The site on the small ribosomal subunit protein bS16 of Heliobacterium modesticaldum posed a problem of mixed chemistry. Tyrosines, leucines and prolines lay among charged side chains across strands, helices and loops, so a binder had to cover nonpolar surface without stranding polar groups. The binder was a nanobody, numbered here sequentially along its chain, and each design was compared with the best so far, the incumbent. All structures and changes in binding described here were computed, and none was measured.

Target sequence: MATRIRLKRLGMKKAPFYRVVVADSRSPRDGRFIEEIGYYNPTKEPAILQIDEEKAIKWLSSGAQPSDTVKALLNKAGILDKMAEKKAQA

Starting nanobody: QVKLEESGGGLVQAGGSLRLSCAASGSISSILNMGWFRQAPGKEREFVADIFVGDGETYYADSVKGRFTIYRDNYKNTVYLQMNSLKPEDTAVYYCNAGDLSTMLNYWGQGTQVTVSS

Folding the sequences together gives this model.
Amino acid sequence: MATRIRLKRLGMKKAPFYRVVVADSRSPRDGRFIEEIGYYNPTKEPAILQIDEEKAIKWLSSGAQPSDTVKALLNKAGILDKMAEKKAQA
Amino acid sequence: QVKLEESGGGLVQAGGSLRLSCAASGSISSILNMGWFRQAPGKEREFVADIFVGDGETYYADSVKGRFTIYRDNYKNTVYLQMNSLKPEDTAVYYCNAGDLSTMLNYWGQGTQVTVSS
Repeated sequence: MATRIRLKRLGMKKAPFYRVVVADSRSPRDGRFIEEIGYYNPTKEPAILQIDEEKAIKWLSSGAQPSDTVKALLNKAGILDKMAEKKAQA
Repeated sequence: QVKLEESGGGLVQAGGSLRLSCAASGSISSILNMGWFRQAPGKEREFVADIFVGDGETYYADSVKGRFTIYRDNYKNTVYLQMNSLKPEDTAVYYCNAGDLSTMLNYWGQGTQVTVSS
């Protein structure tokens, strides 16, 4: 049973606001999720990207699979570099 | 710089369909997403639809879900908005939008008018 990290749009808004969430791969995209680990808010200029580093590293280390979009966001936020640094020291 | 060129707007009767196109050019290698917003006279610009270029995931405003479809073609530099079952309240200027991950800035097209007559 696979765990995914994907975007979930915040509904009922006239603007695109996206949560970065961990969910079971079988859960609907707009359905229940296990944990929110950050968000991407493109309504600001510049856009705001915030990722909880500890939560992200925890889930990625346990095998959660980010979507290609989430991979790009994690890379922008420096999370992938942080994980590589942590592995080299372990 | 990203340049966005919209086309496909026009006048259509209620219940009809239109397809909008948005071609992106320039420094497009770090575009994260492309999408559509609209603005009716006297109203704020509102989100319509978005597509993320990495995984092709799409997102819609509730008011258009089930009627509008956003998609990219095989060449990846053009995004389309298929608008079906159009209503007079869909009348607006439709703007193409692109988010750039390297700068975290948004780019906008000039807009294309869609008018839905009853």

## Design 1

Phe52Tyr/Tyr59Val, both in CDR2, was predicted to impair binding severely, and no reliable pose emerged. Phe52 had rested against target Leu7, Tyr18 and Thr69, and Tyr59 against target Arg9, Tyr18 and Arg29. A hydroxyl may have crowded the first patch, or valine may have been too short for the second.

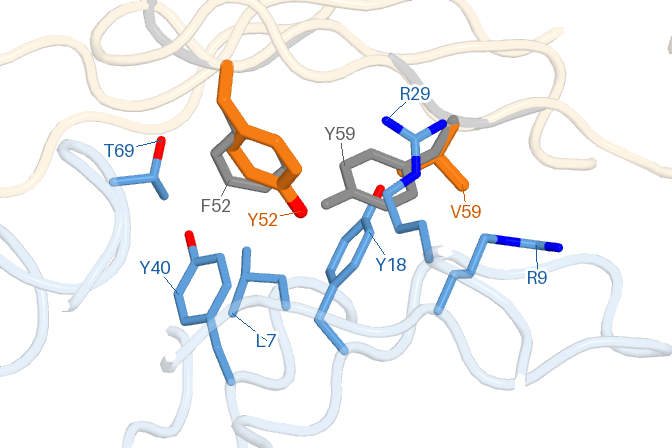
Phe52Tyr/Tyr59Val laid onto the earlier pose near target Leu7, Arg9, Tyr18 and Arg29, with old side chains gray, new ones orange and target residues blue. The close-ups each come from a single predicted structure, whose polar contacts are dashed; the text goes by what most predictions agree on, which may be fewer bonds.

## Design 2

With Gly54Ala/Leu105Met the modelled interface improved, and this design became the incumbent. In CDR2, Gly54 had only grazed target Asp68 and Thr69, whereas alanine settled against Asp68. In CDR3, Leu105 had covered target Glu45 and Pro46, while methionine lay against Glu45 alone. Binder Asp55 lost its hydrogen bond to target Ser67. The added methyl plausibly filled a small gap, though neither mutation was tested alone.

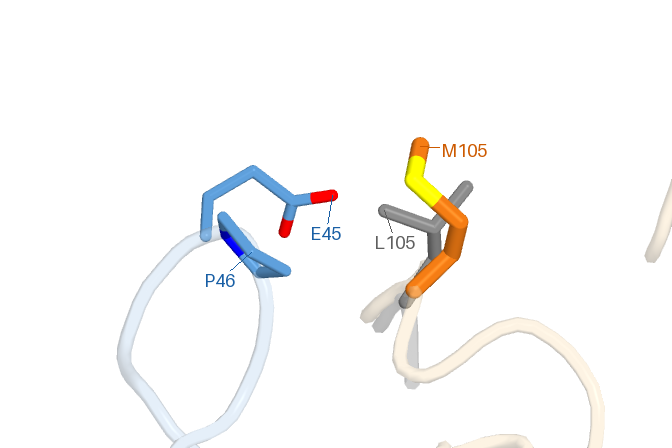
Leu105Met beside target Glu45 and Pro46.

## Design 3

Asp50Leu/Asn106Gln made the modelled interface deteriorate sharply, leaving the binder's placement uncertain. Asp50 in CDR2 had hydrogen-bonded to target Tyr18, which a leucine side chain cannot do. Asn106 in CDR3 had bonded to the target backbone at Pro42 and Lys44, and through its own backbone to Glu45. Glutamine's extra methylene could have put the amide out of register.

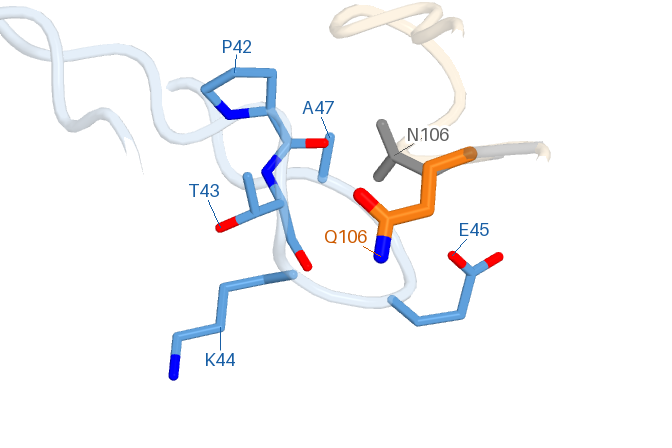
Asn106Gln laid onto the earlier pose, beside target Pro42, Lys44 and Glu45.

## Design 4

A large loss of predicted binding followed Leu32Met/Ala54Tyr, and the nanobody docked differently. Leu32 in CDR1 had touched target Tyr40 and Leu73, but methionine met Phe17 instead. Tyr54 left target Asp68 to lie against Gly11 and hydrogen-bond to its backbone. The ring may not have fitted where alanine had, and the new contacts apparently did not compensate.

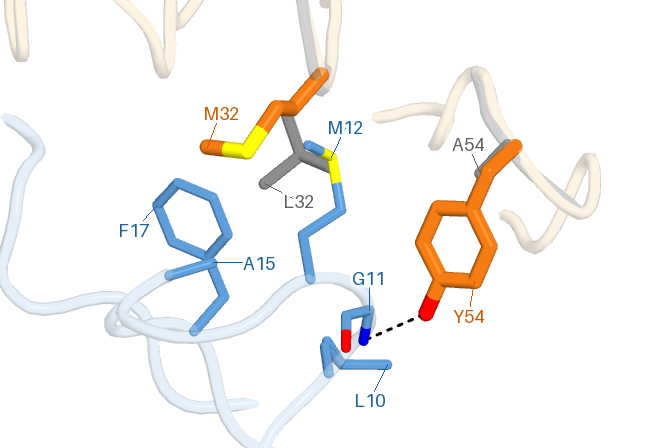
Leu32Met/Ala54Tyr near target Gly11 and Phe17, with the old binder laid onto the new pose.

## Design 5

Ala54Glu/Tyr59Lys was predicted to impair binding greatly and gave no dependable complex. In the incumbent's geometry, glutamate would have faced target Asp68, and lysine would have replaced the ring lying against target Arg9 and Arg29. Both mutations therefore risked repulsion between like charges.

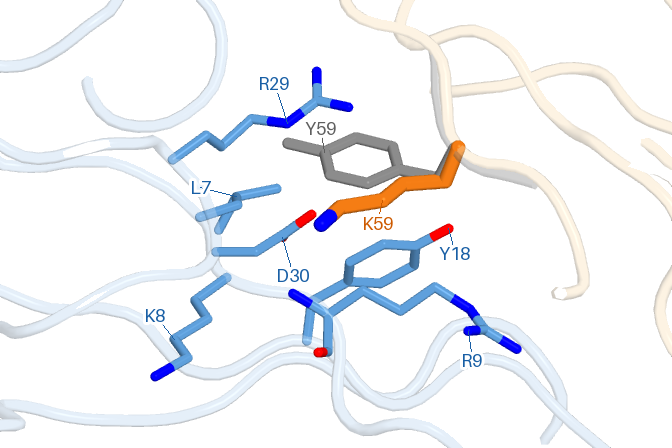
Tyr59Lys laid onto the earlier pose, near target Arg9, Tyr18 and Arg29.

## Design 6

The modelled interface deteriorated markedly with Phe52Leu/Tyr59Ser. Leu52 still reached target Leu7, Tyr18 and Thr69 but lost Tyr40, which Phe52 touched in the incumbent. Ser59 kept target Arg9 and gave up Tyr18 and Arg29.

Elsewhere, binder Leu32 gained target Thr69 and binder Asp55 regained its bond to Ser67, while binder Phe47 lost target Ala15 and binder Asn106 lost its backbone bond to Glu45. The smaller side chains seemed unable to cover what the two rings had.

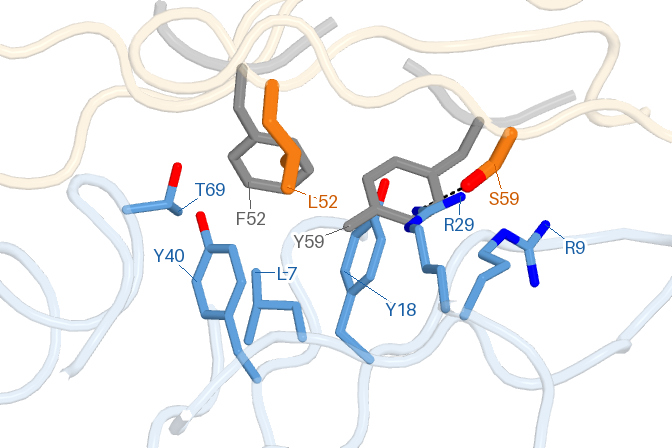
Phe52Leu/Tyr59Ser among target Leu7, Arg9, Tyr18, Arg29, Tyr40 and Thr69.

## Design 7

For Phe52Tyr/Ala54Arg, predicted binding fell steeply and the pose was unresolved. Arginine might have paired with target Asp68, but it is far bulkier than the alanine that sat there. Tyrosine again added a hydroxyl to the ring contacting target Leu7, Tyr18, Tyr40 and Thr69. Either could have overfilled its space.

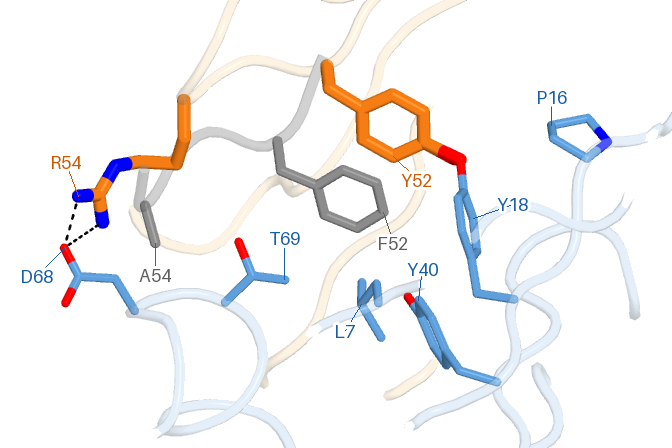
Phe52Tyr/Ala54Arg with target Leu7, Tyr18, Tyr40, Asp68 and Thr69.

## Design 8

Phe52Ile/Tyr59Arg also brought a severe deterioration of the modelled interface, with no trustworthy pose. Both rings flanking target Tyr18 were gone. Branched isoleucine probably could not reproduce phenylalanine's flat face, and arginine would have carried positive charge toward target Arg9 and Arg29.

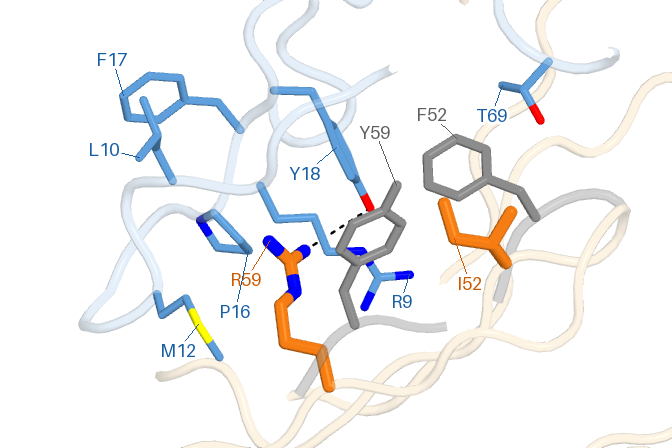
Phe52Ile/Tyr59Arg with target Arg9, Tyr18 and Thr69.

## Design 9

Asn33Pro/Asp50Phe was predicted to impair binding heavily, and the binder could not be placed with confidence. Asn33 in CDR1 had only brushed target Tyr40, so little contact was at stake, although proline may have distorted the loop. Phenylalanine at 50 removed the carboxylate that accepted a hydrogen bond from target Tyr18.

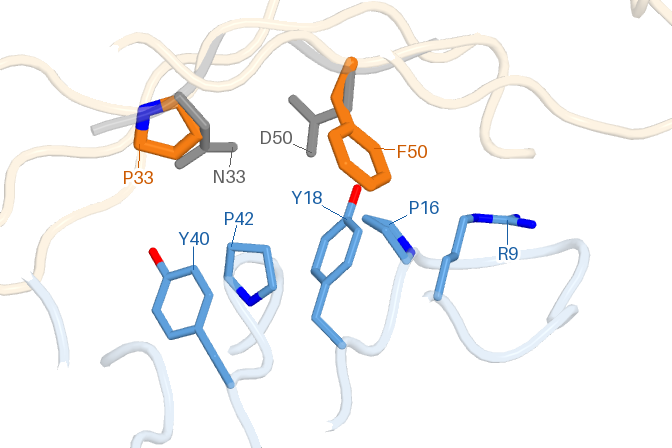
Asn33Pro/Asp50Phe laid onto the earlier pose, near target Tyr18, Tyr40 and Pro42.

## Design 10

Under Phe52Pro/Tyr59Gly the modelled interface deteriorated drastically and no pose was credible. The pair stripped away aromatic surface that had stretched from target Tyr40 and Thr69 across Tyr18 to Arg29. Proline restricts a backbone and glycine loosens it, so CDR2 may also have lost its shape.

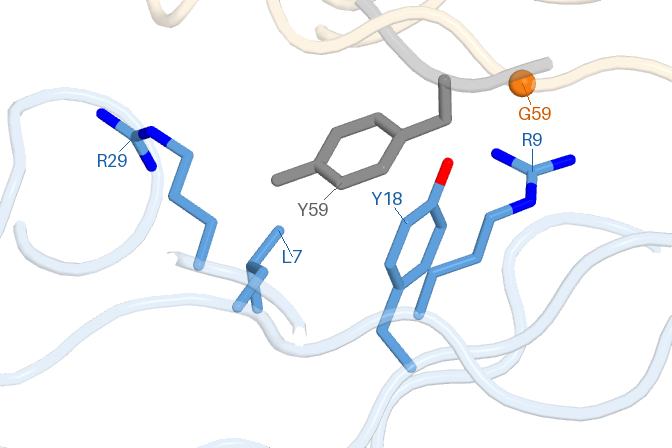
Tyr59Gly with target Leu7, Arg9, Tyr18 and Arg29.

## Design 11

Leu32Arg/Leu101Phe caused a large drop in predicted binding, with the docking left in doubt. Arginine put a charge where Leu32 had met target Tyr40 and Leu73. In CDR3, Leu101 had lain against Ala72 and Lys76 of a target helix, its backbone bonded to Lys76. A rigid ring may have suited that surface poorly.

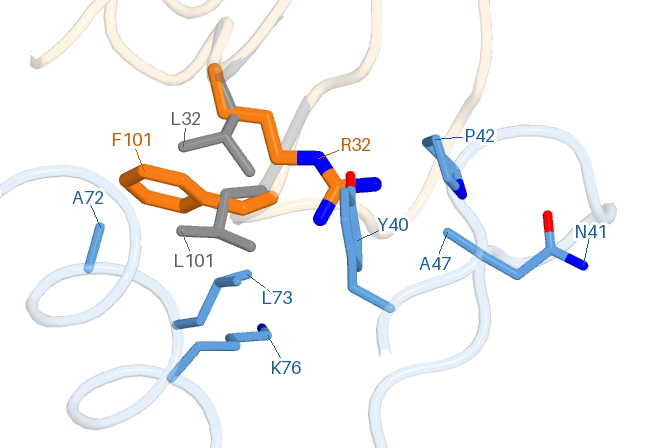
Leu32Arg/Leu101Phe laid onto the earlier pose, near target Tyr40, Ala72, Leu73 and Lys76.

## Design 12

Predicted binding was much weaker with Ala54Asp/Tyr59Ala, which yielded no convincing pose. Aspartate would have set a carboxylate against target Asp68. Alanine at 59 left only a methyl where a ring had spanned target Arg9, Tyr18 and Arg29. Repulsion and lost coverage were both plausible causes.

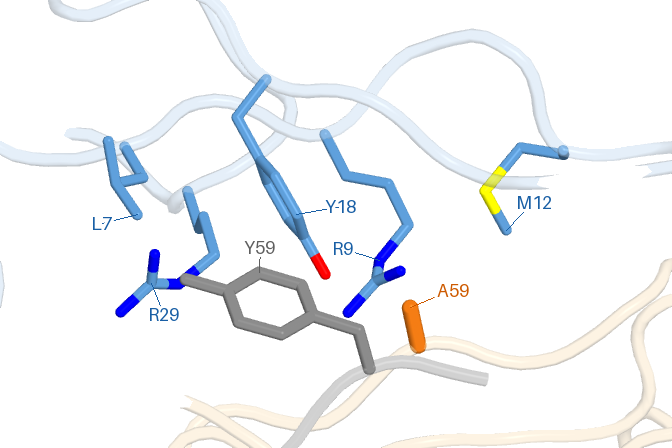
Tyr59Ala with target Arg9, Tyr18 and Arg29.

## Design 13

Asp50Trp/Phe52Met left the modelled interface far poorer and its geometry undetermined. Both original residues had engaged target Tyr18, one by a hydrogen bond and one through its ring. Tryptophan replaced a small acceptor with a bulky indole, and flexible methionine may have been an inadequate substitute for a flat aromatic.

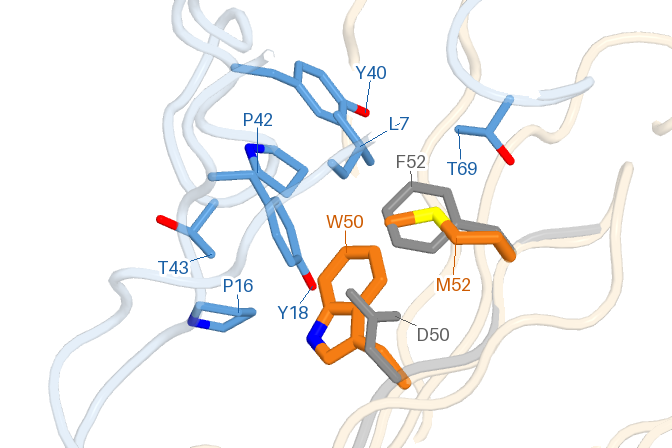
Asp50Trp/Phe52Met with target Leu7, Tyr18, Tyr40 and Thr69.

## Design 14

Asn33Lys/Ser102Asp was predicted to improve binding and became the incumbent. Where asparagine had skimmed target Tyr40, lysine lay against both Tyr40 and Pro42, presumably using its methylene chain. Asp102 in CDR3 kept serine's backbone hydrogen bond to target Lys76. Its negative charge may have complemented that lysine, but no salt bridge appeared, and the gain could not be assigned to either mutation.

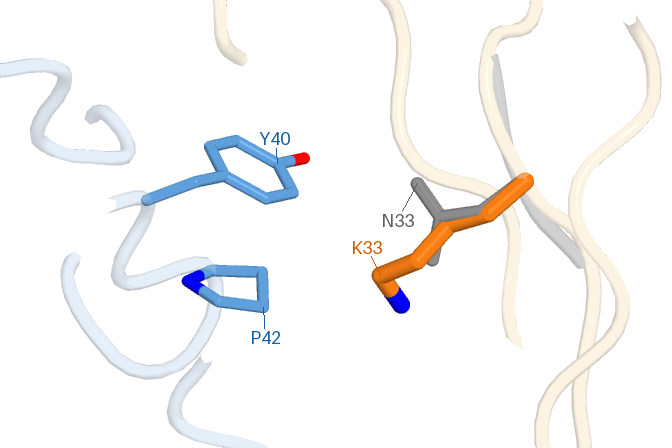
Asn33Lys beside target Tyr40 and Pro42.

## Design 15

The modelled interface deteriorated badly with Asp55Leu/Leu101Phe, and no firm pose was found. Asp55 in CDR2 had hydrogen-bonded to both the side chain and backbone of target Thr69, and leucine could replace neither bond. Phenylalanine again displaced the leucine facing target Ala72 and Lys76, but its own effect remained unseparated.

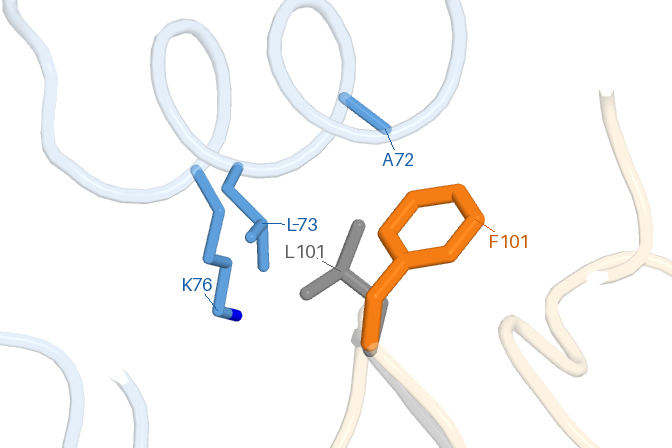
Leu101Phe with target Ala72, Leu73 and Lys76.

## Design 16

Thr58Val/Met105Ile was predicted to impair binding substantially, leaving no reliable arrangement of the two proteins. Thr58 in CDR2 had bonded to target Arg29 through its backbone, which valine retains. Met105 had rested on target Pro46 in this incumbent, and isoleucine is also nonpolar. These contacts did not explain so large a loss.

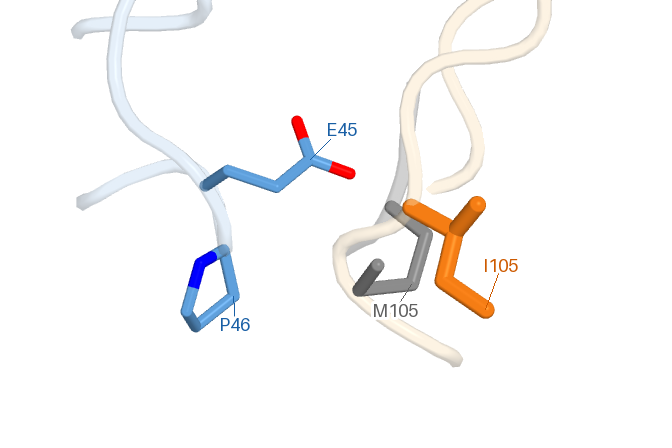
Met105Ile laid onto the earlier pose, beside target Glu45 and Pro46.

## Design 17

With Gly99Val/Met105Arg, both in CDR3, the modelled interface deteriorated, though less than in the earlier losses. Gly99 had made no stable contact, and valine just reached target Tyr40. Arg105 traded methionine's contact with target Pro46 for a salt bridge to Glu45.

Binder Leu32 regained target Leu73, but binder Lys33 lost Tyr40 and Pro42, and binder Leu101 lost its backbone bond to Lys76. The new ion pair apparently did not repay those losses.

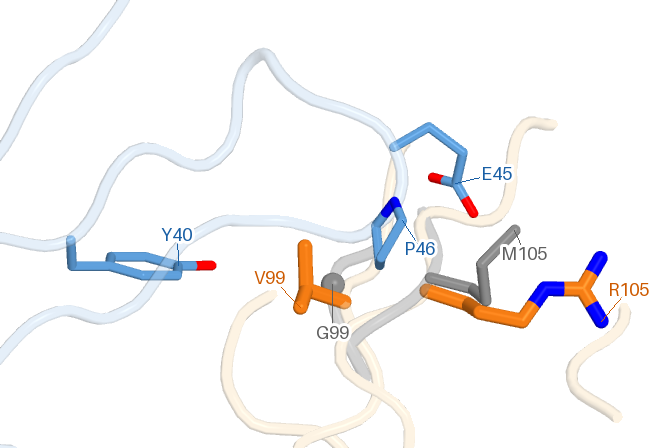
Gly99Val/Met105Arg with target Tyr40, Glu45 and Pro46.

## Design 18

Asp50Trp/Asp55Tyr was predicted to impair binding profoundly, and the pose was indeterminate. Asp50 had touched and hydrogen-bonded to target Tyr18, while Asp55 had bonded to target Thr69. Large aromatics probably could not reproduce these short polar links.

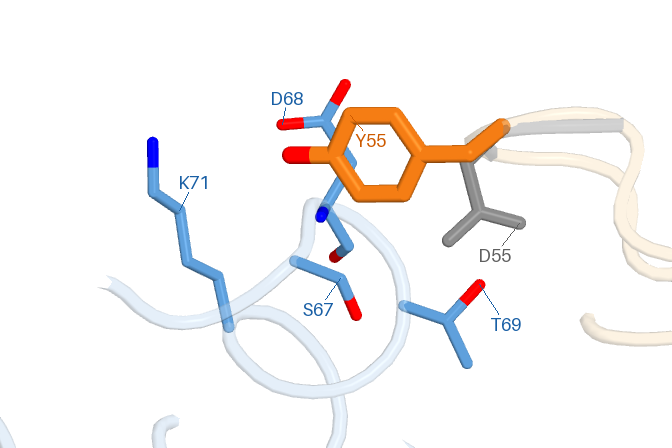
Asp55Tyr laid onto the earlier pose, near target Ser67, Asp68 and Thr69.

## Design 19

Lys33Val/Gly99Val improved the modelled interface and replaced the incumbent. Val33 gave up lysine's contact with target Tyr40 and Pro42, keeping only a light touch on Tyr40. Val99, where glycine had made no lasting contact, grazed target Tyr40, Pro42 and Ala47. Binder Leu32 recovered target Leu73, and binder Asp55 came to rest against Asp68.

Val99 had also appeared in Design 17, alongside Lys33 and Arg105, so its effect may have depended on its neighbours. Two compact valines perhaps shared the space near target Tyr40 well, although such light contacts explained the gain only partly.

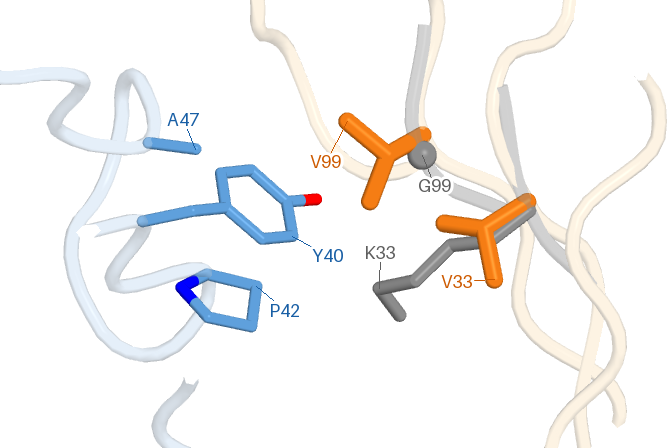
Lys33Val/Gly99Val with target Tyr40, Pro42 and Ala47.

## The resulting nanobody

Design 19 was the best overall, with a confidently modelled interface and much better predicted binding than the start. It carried Asn33Val/Gly54Ala/Gly99Val/Ser102Asp/Leu105Met.

Final sequence: QVKLEESGGGLVQAGGSLRLSCAASGSISSILVMGWFRQAPGKEREFVADIFVADGETYYADSVKGRFTIYRDNYKNTVYLQMNSLKPEDTAVYYCNAVDLDTMMNYWGQGTQVTVSS

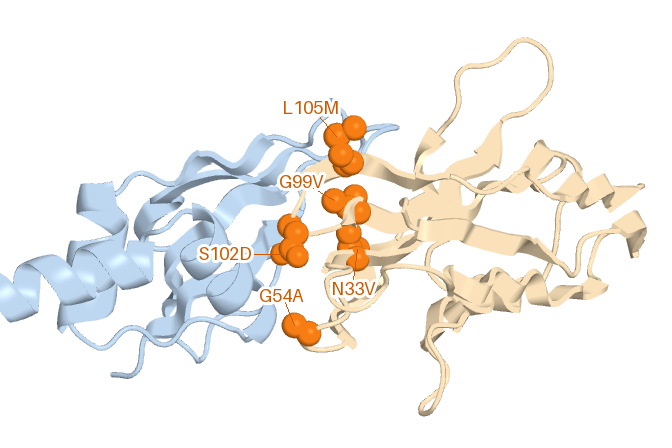
The whole final complex, target pale blue and binder pale orange, with side chains that differ from the start as orange spheres.

## What the target wants

The predictions favored a CDR2 that kept its rings and short acids. Binder Phe52 covered target Leu7, Tyr18, Tyr40 and Thr69. Binder Tyr59 lay against target Arg9, Tyr18 and Arg29 and finally also bonded to the Leu7 backbone. Binder Asp50 and Asp55 hydrogen-bonded to target Tyr18 and Thr69, respectively. Every design that replaced any of these four was predicted to bind far worse, although mutations always came in pairs. Binder Glu57 and the Thr58 backbone held target Arg29.

Around this core, the models favored modest nonpolar side chains on the binder: Leu32 against target Tyr40 and Leu73, valines at 33 and 99 near Tyr40, Ala54 against Asp68, Leu101 against Ala72 and Lys76, and Met105 over Glu45 and Pro46. Binder Asp102 sat by target Lys76, and the short amide of Asn106 bonded to the loop bearing Pro42 and Glu45. Binder Met104 and framework Phe47, never varied, paired backbones with target Ala47 and Lys14, while Phe37 and Phe47 covered target Pro16.

The predictions argued against bulk or charge at binder position 54, positive charge facing the target's arginines, shrinking the CDR2 rings and exchanging its aspartates for hydrophobic residues. They favored small adjustments at the rim that left the aromatic and hydrogen-bonded core intact.